# Mutations in a minibinder against a Mucorales oxidoreductase

The target is an NADP-dependent oxidoreductase domain-containing protein from Mucorales.

Target sequence: MTNVPSVKLTSGHTFPLIGFGTFGGVDAPHQVYEATKAALKAGYRHIDTAYVYQTEGSVGKAIKESGIPREEIFVTTKLTESHHHPDHVQTALEHSLKNLGLDYVDLYLIHWPFATEFDGFEYKGFKKTKRVDVPIIDTWRAMEKLVDAGLARSIGVSNFTIPILDDLLSQATIPPAVNQVELHPYLAQVDLVEYSKKKGIVLTAYAPLGNPGMPGKFGEKIDLLKEPLILKLAEKYNKQPGQVLLNWGVNRGYAVIPKSSNEERIKANLVYFKIDQEDIDAIIDLERDQTIRAFNPAKIMGPEFKLFD

Starting minibinder sequence: SLEEMFKEVLEAFARGLDSEANLWRFQELQYEGMSDEEFRRLIRKYTGDDEELRERVIKFLERFGVLDEE

Computed backbone of the complex, before any changes:
């Protein structure tokens, strides 16, 4: 039995704070299937996927073969940018449900707060990505109908900033339960964490360990698992560096969704422990030297696209 | 240079294969003008004799539409 903490979403549903991420952790759908199977066997009950990851089928197969009652597994998937038009939202979720082999998801997220041209319901890559004008509130009203239809138990967002959340909250009937964002020591999101607590929005951290070799502001290669402070705290708590990074997030009150295809790391990533507040604050201070945002659409949509600046 | 950036991304791919960040970095190269032909040339150049890595990166890029399928 794992001691994974959970919180109650504003929808009333229980949300485990350590989940399993399914993008890019494996080279092919089979590897995601094997890794998800191992995660479920290790005790994970929160699985995060998305339409654009092309792993929903592998995740669904692992869930079905696990023999675990469906209601005991919290499953998240996400609405892609090309399906934001309100007429497409329910059909998009129905395709994801078919891929998953499920009747409902526990959480459905708007993946990014911008829309692109509709490209059908079969994934075709990012070629010719062209933005279109679909107001976020129109997409959100369609998301709200998914709750009434019983297709999604909770709805939320991803990559939303405070101004975008303020605007959404001023118009929404159902507030977003979750906002999934990049979160790690070089992007600690102090203001967003405080904002989200005040609004009852639970954050989920993607890339909570960073990526090996992500570039620092001076061109150096950053590896959070080798950061001197992280190593020192790993020794203090008698834990692995990755466990410190994940529990830094969980102790700040948000979920983390690490990915791995290594069975020992999958098990190790599920370990929960308390971290002293002064150590949490010390890790936050790492961003004083630099801020690193790995996932910025301006790099692939053009410099005039200013979601994060 | 774009070639230097490609080499760096391929090295990161080799260590943390299929990560979403690596996909975005390859897409950045595509946005900056790197053609399918140039991708394939640089893949061959920097994977060398590692046929398994070469096949994996090509399949990864084709799967996500960075490369057209041959």
């Amino acid at each position: 039995m794992t001691n994974v903490p959970s919180v109650k979403l504003t929808s009333g549903h229980t949300f485990p704070l350590i989940g399993f991420g399914t993008f890019g952790g494996v080279d092919a759908p089979h590897q995601v299937y094997e890794a998800t199977k191992a995660a479920l066997k290790a005790g994970y009950r929160h699985i995060d996927t998305a339409y654009v990851y092309q792993t929903e089928g592998s995740v669904g197969k692992a869930i079905k073969e696990s023999g675990i009652p469906r209601e005991e597994i919290f499953v998240t998937t996400k609405l892609t940018e090309s399906h934001h038009h309100p007429d497409h939202v329910q059909t998009a979720l129905e395709h994801s449900l078919k891929n998953l082999g499920l009747d409902y998801v526990d959480l459905y997220l708007i993946h990014w707060p911008f829309a692109t041209e509709f490209d059908g319901f079969e994934y075709k890559g990012f070629k010719k990505t062209k933005r279109v004008d679909v107001p976020i509130i129109d997409t959100w009203r369609a998301m709200e109908k998914l709750v009434d239809a019983g297709l999604a138990r909770s709805i939320g967002v991803s990559n939303f900033t405070i101004p975008i959340l303020d605007d959404l909250l001023s118009q929404a009937t159902i507030p977003p339960a979750v906002n999934q964002v990049e979160l790690h020591p070089y992007l600690a999101q102090v203001d967003l964490v405080e904002y989200s607590k005040k609004k009852g929005i639970v954050l989920t951290a993607y890339a909570p360990l960073g990526n090996p070799g992500m570039p620092g502001k001076f061109g150096e290669k950053i590896d959070l698992l080798k950061e001197p402070l992280i190593l020192k705290l790993a020794e203090k708590y008698n834990k692995q560096p990755g466990q410190v990074l994940l529990n830094w997030g969980v102790n700040r009150g948000y979920a983390v969704i690490p990915k791995s295809s290594n069975e020992e790391r999958i098990k190790a990533n599920l370990v929960y422990f308390k971290i002293d507040q002064e150590d949490i604050d010390a890790i936050i201070d790492l961003e004083r030297d630099q801020t690193i945002r790995a996932f910025n659409p301006a790099k692939i949509m053009g410099p005039e696209f200013k979601l994060f600046d | 240079s774009l070639e230097e950036m490609f080499k760096e991304v391929l090295e990161a791919f080799a260590r943390g294969l299929d990560s979403e960040a690596n996909l975005w970095r390859f897409q950045e190269l595509q946005y900056e003008g790197m053609s399918d032909e140039e991708f394939r040339r640089l893949i061959r150049k920097y994977t060398g004799d590692d046929e398994e890595l070469r096949e994996r990166v090509i399949k990864f890029l084709e799967r996500f539409g960075v490369l057209d399928e041959e």

All structures and changes in binding described here are computed predictions rather than experimental observations.

## Ser19Tyr/Ala21Tyr/Tyr31Ala

Ser19Tyr/Ala21Tyr/Tyr31Ala, in binder helix 2, is expected to enhance affinity greatly over the starting design. Where Ser19 only grazes the target, Tyr19 lies against its Phe23, Gly24 and Gly25. Tyr21 keeps alanine's contacts with target Asn211 and Phe295 and adds Met214 and Ala294. Ala31 retains target Ile300 but gives up Met301 and Gly302.

Elsewhere, binder Glu20 gains a salt bridge to target Lys259, and binder Arg63 loses a hydrogen bond to the backbone of target Gln54. The new rings plausibly cover loop surface that small side chains leave open, although no mutation can be credited separately. This candidate becomes the working design.

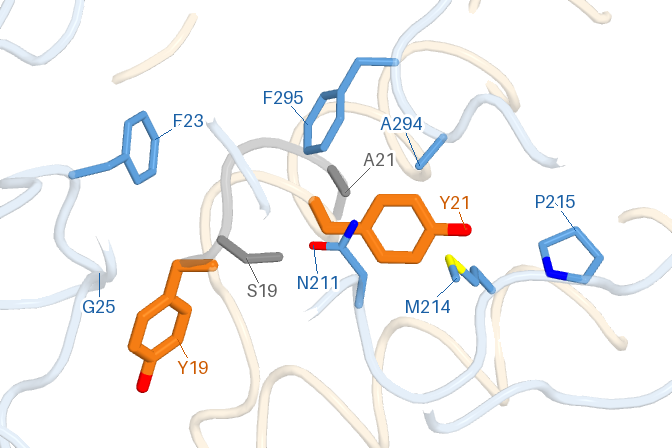
Ser19Tyr and Ala21Tyr near target Phe23, Gly25, Asn211, Met214 and Phe295, with old side chains gray, new ones orange and target residues blue. These views use one predicted model apiece and draw its polar contacts as dashes; only those that persist from model to model count as bonds in the text.

## Glu20Tyr

Predicted affinity falls with Glu20Tyr in helix 2, and the working design stands. Tyrosine preserves the contacts with target Phe23 and Phe295 and also reaches Tyr53, but cannot form the salt bridge to Lys259. The charge pair appears to be worth more than the added packing.

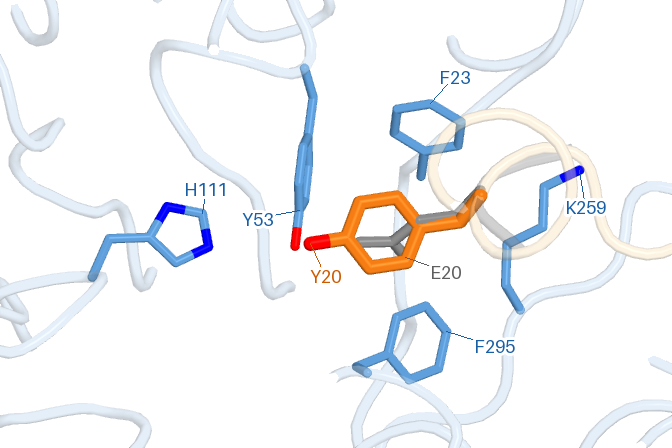
Glu20Tyr with target Phe23, Tyr53, Lys259 and Phe295.

## Leu23Ile/Gln27Phe/Arg63His

Leu23Ile/Gln27Phe/Arg63His comes out far behind in the prediction and is dropped. In the working design, helix 2 places Leu23 against target Phe23 and Gln27 against target Phe126 and Ile300, while Arg63 in helix 4 contacts target Gln54. The candidate cannot be placed reliably on the target, so its new contacts are unknown and the loss cannot be traced to one mutation.

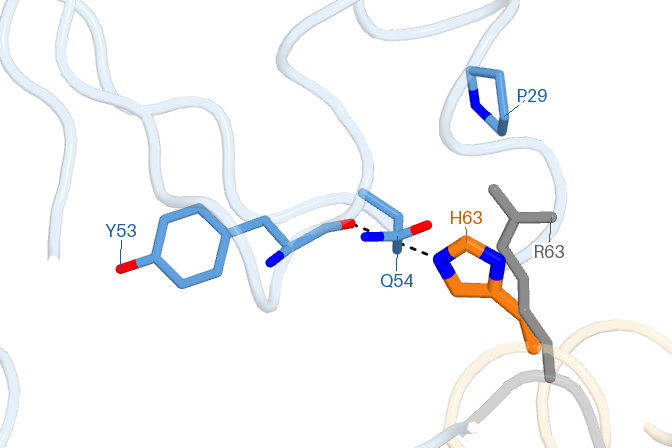
Arg63His with target Pro29, Tyr53 and Gln54.

## Tyr21His

Tyr21His in helix 2 is predicted to impair binding, so tyrosine stays. Histidine still meets target Asn211 and Ala294 but loses Met214 and Phe295. Its smaller, more polar ring is probably a poorer match for these hydrophobic side chains.

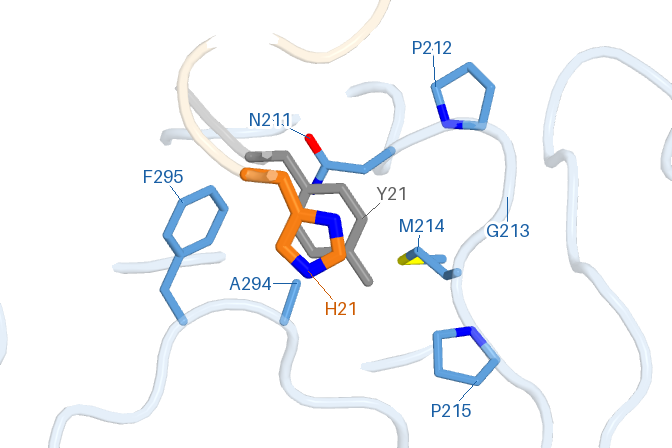
Tyr21His beside target Asn211, Met214, Ala294 and Phe295.

## Arg56Lys

Arg56Lys in helix 4 leaves predicted affinity essentially unchanged and is not adopted. Both residues rest against target Val26, suggesting that the aliphatic stem of either can supply this contact.

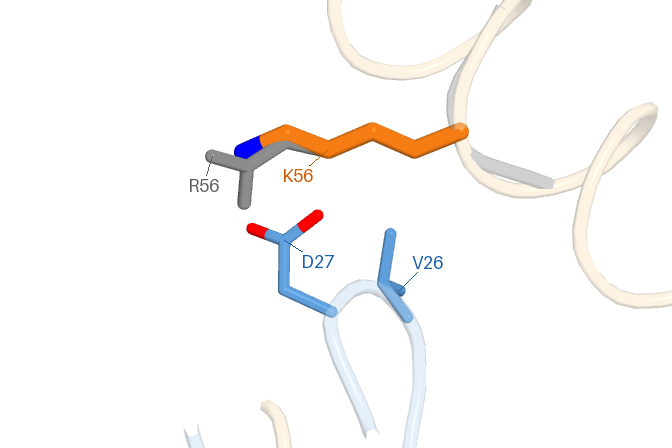
Arg56Lys near target Val26 and Asp27.

## Tyr21Leu/Glu28Tyr/Arg56Pro

A large predicted loss follows Tyr21Leu/Glu28Tyr/Arg56Pro, and the working design is retained. Before mutation, binder Tyr21 contacts target Asn211, Met214, Ala294 and Phe295, while binder Glu28 and Arg56 meet target Lys299 and Val26, respectively. No dependable bound structure emerges for the candidate. Proline may disrupt helix 4 and leucine may cover less surface than tyrosine, but neither effect is isolated.

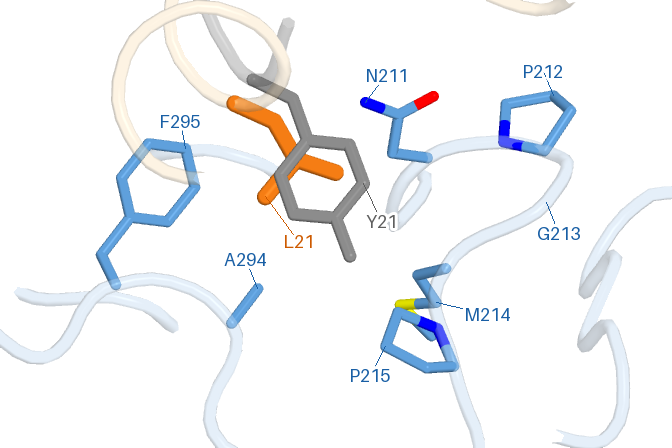
Tyr21Leu with target Asn211, Met214, Ala294 and Phe295.

## Gln27Met

Gln27Met in helix 2 is predicted to improve binding and enters the working design. Methionine touches the same target residues as glutamine, Phe126 and Ile300. Both are hydrophobic, so the benefit likely comes from replacing a polar amide with a flexible, nonpolar side chain of similar length.

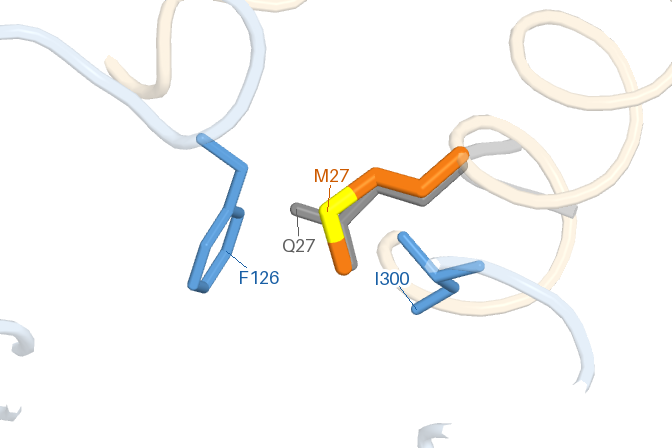
Gln27Met beside target Phe126 and Ile300.

## Asp18Tyr/Glu20Ile/Asp36Tyr

Asp18Tyr/Glu20Ile/Asp36Tyr is expected to reduce affinity sharply and is not kept. In the working design, loop residue Asp18 and helix 2 residue Glu20 both form salt bridges with target Lys259, and Asp36 in helix 3 pairs with target Lys127. The candidate's position on the target is uncertain, but none of its replacements carries a charge. Leaving these lysines without their acidic partners is a plausible cause, with each mutation's share unresolved.

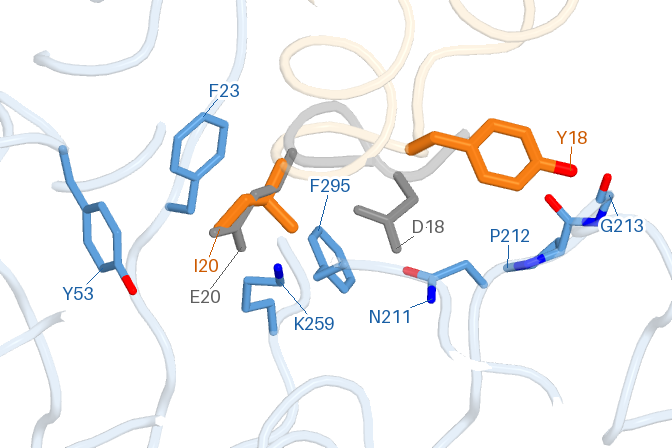
Asp18Tyr and Glu20Ile laid onto the earlier design's pose, near target Phe23, Asn211, Lys259 and Phe295.

## Arg63Val

With Arg63Val in helix 4, the candidate comes out behind in the prediction, and arginine remains. Arg63 hydrogen-bonds to the backbone of target Gly25 and Tyr53, and engages target Gln54 through packing and a hydrogen bond from its own backbone. Valine merely brushes target Tyr123 and Gly125, and the salt bridge from binder Asp36 to target Lys127 also disappears. A short, nonpolar side chain presumably lacks the reach and the donors that this site uses.

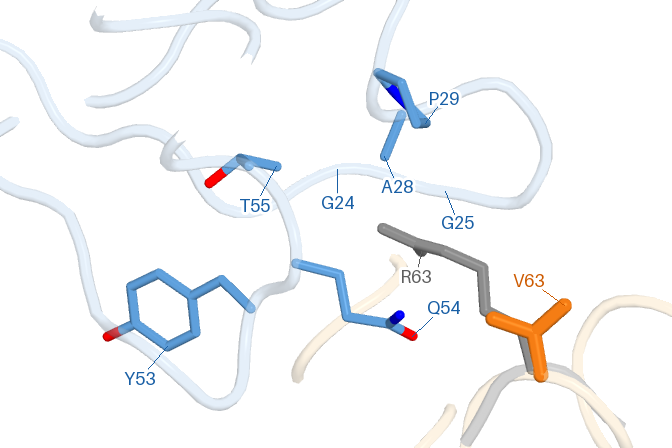
Arg63Val with target Gly25, Tyr53 and Gln54.

## Glu20Phe

Glu20Phe gives a predicted loss and is set aside. The ring maintains helix 2's contact with target Phe23 and Phe295, but the salt bridge to Lys259 is gone, as is the hydrogen bond from binder Arg63 to the backbone of target Tyr53. Together with Glu20Tyr, this suggests that an aromatic ring cannot make up for the carboxylate.

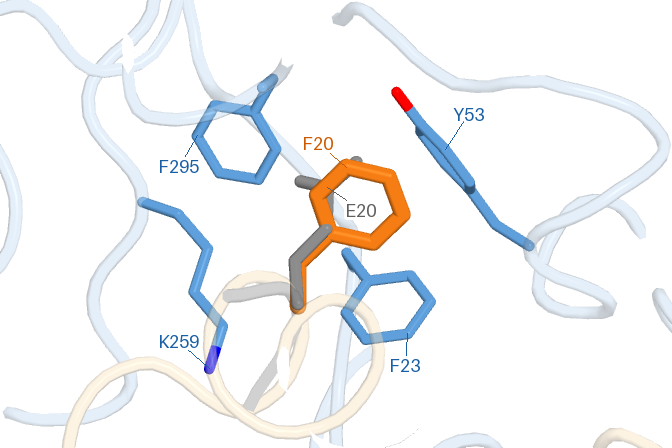
Glu20Phe among target Phe23, Tyr53, Lys259 and Phe295.

## Phe60Leu

Predicted affinity falls steeply with Phe60Leu in helix 4, so phenylalanine is kept. Leucine still contacts target Gly25 and Val26, but binder Tyr19 no longer rests on target Phe23. The flat ring may fit this loop better and help position Tyr19, although the modest contact changes do not fully explain so large an effect.

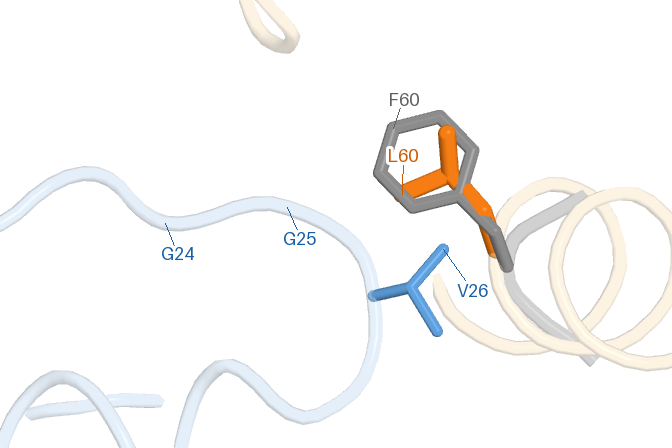
Phe60Leu beside target Gly24, Gly25 and Val26.

## Met27Phe

Met27Phe in helix 2 is expected to reduce affinity, and the working design keeps methionine. Either residue contacts target Phe126 and Ile300, so the partners alone do not explain the difference. Hydrophobicity seems insufficient here, and a flexible chain may settle where a rigid, bulkier ring fits less well.

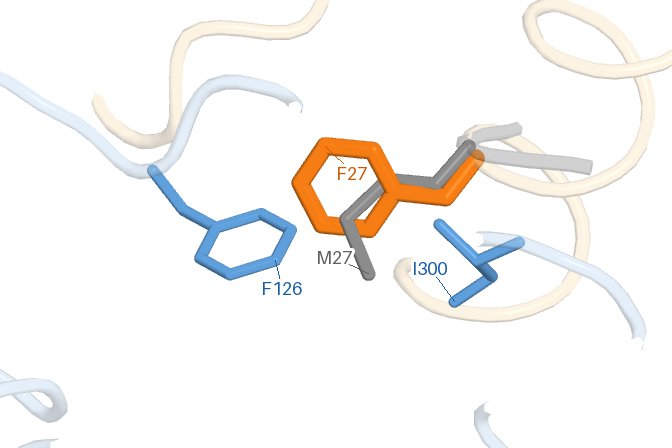
Met27Phe with target Phe126 and Ile300.

## Glu20Leu/Ala31Ser/Leu67Ala

Glu20Leu/Ala31Ser/Leu67Ala is predicted to impair binding severely and is discarded. In helix 2, Leu20 stays against target Phe23 and Phe295 without the Lys259 salt bridge, while Ser31 keeps its contact with target Ile300 and adds a hydrogen bond to that residue's backbone. Shortening binder loop residue Leu67 removes a marginal contact with target Lys127.

Binder Leu23 and Phe64 gain packing against target Phe126, whereas binder Asp36 loses its salt bridge to target Lys127. The lost charge pairs may outweigh the additions, which would fit the other Glu20 replacements, but the mutations are not tested separately.

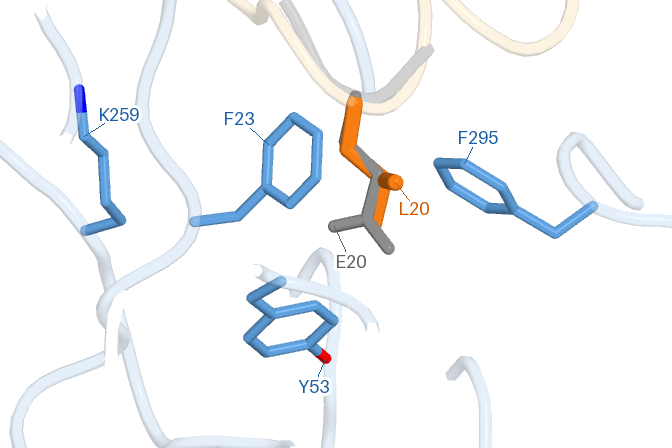
Glu20Leu near target Phe23, Tyr53, Lys259 and Phe295.

## Glu8Asp

Glu8Asp in helix 1 comes out about level in the prediction and is not carried forward. Glutamate forms a salt bridge with target Lys221, whereas the shorter aspartate makes no persistent target contact. This particular charge pair therefore seems to contribute little.

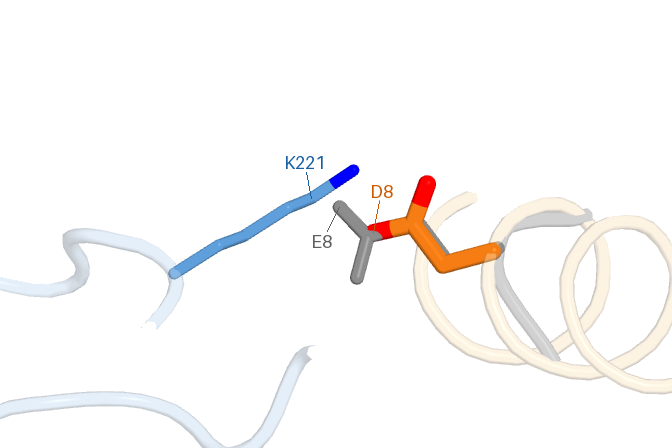
Glu8Asp with target Lys221.

## Met5Arg

Predicted affinity rises with Met5Arg in helix 1, which joins the working design. Neither residue makes a lasting contact with the target. However, binder Tyr21 and Arg25 gain hydrogen bonds to the backbone of target Gly213 and Ala294, respectively. The effect may be indirect, perhaps through a shift in how helix 2 sits, but the contacts do not reveal a mechanism.

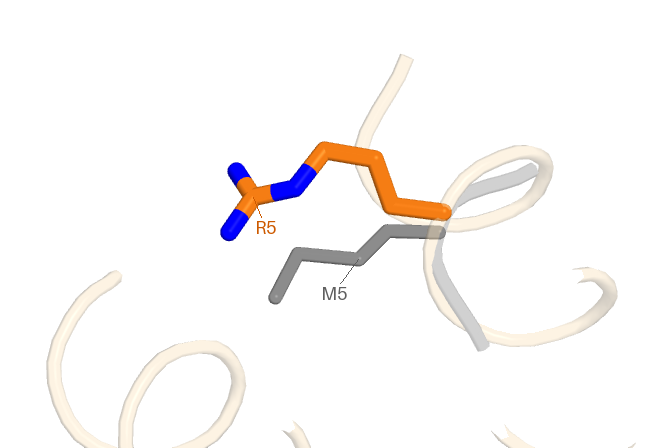
Met5Arg, with no target residue close enough to be drawn.

## Met5Arg/Ser19Tyr/Ala21Tyr/Gln27Met/Tyr31Ala

The best design overall combines Met5Arg/Ser19Tyr/Ala21Tyr/Gln27Met/Tyr31Ala. It comes out far ahead of the starting design in the prediction, and its interface is modelled with confidence.

Final sequence: SLEERFKEVLEAFARGLDYEYNLWRFMELQAEGMSDEEFRRLIRKYTGDDEELRERVIKFLERFGVLDEE

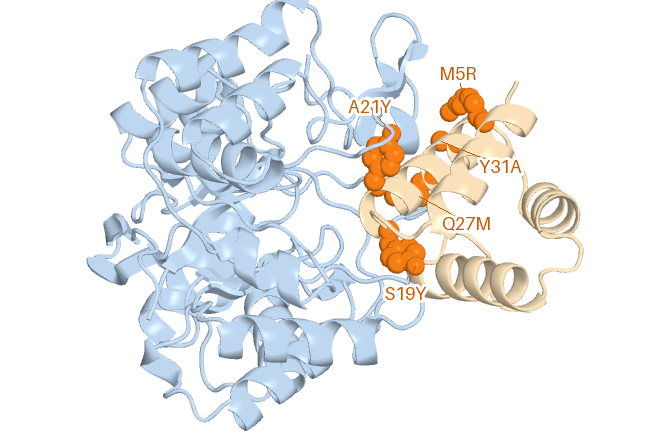
The whole final complex, with the target pale blue, the binder pale orange and side chains that differ from the start as orange spheres.

The predictions favor an interface built on binder helix 2. Tyr19 covers target Phe23, Gly24 and Gly25, and Tyr21, preferred over histidine, sits against target Asn211 and Ala294. These tyrosines arrive together with Ala31, so the separate value of Tyr19 and Ala31 is unknown. Binder position 27 favors flexible, nonpolar methionine over glutamine or phenylalanine against target Phe126 and Ile300. Binder Trp24 lies among target Trp112, Phe295, Asn296, Pro297 and Ile300 and looks central, though it is never varied.

Polar contacts appear to matter at specific sites. Binder position 20 favors glutamate, which shares target Lys259 with binder Asp18, whereas the salt bridge to target Lys221 seems dispensable. On helix 4, the predictions favor aromatic Phe60 over target Gly25 and Val26, and long, hydrogen-bonding Arg63 beside target Gln54. Binder position 56 accepts arginine or lysine. The changes they disfavor are trading the charge of Glu20 for hydrophobic bulk, placing a rigid ring at position 27, and shrinking Tyr21, Phe60 or Arg63.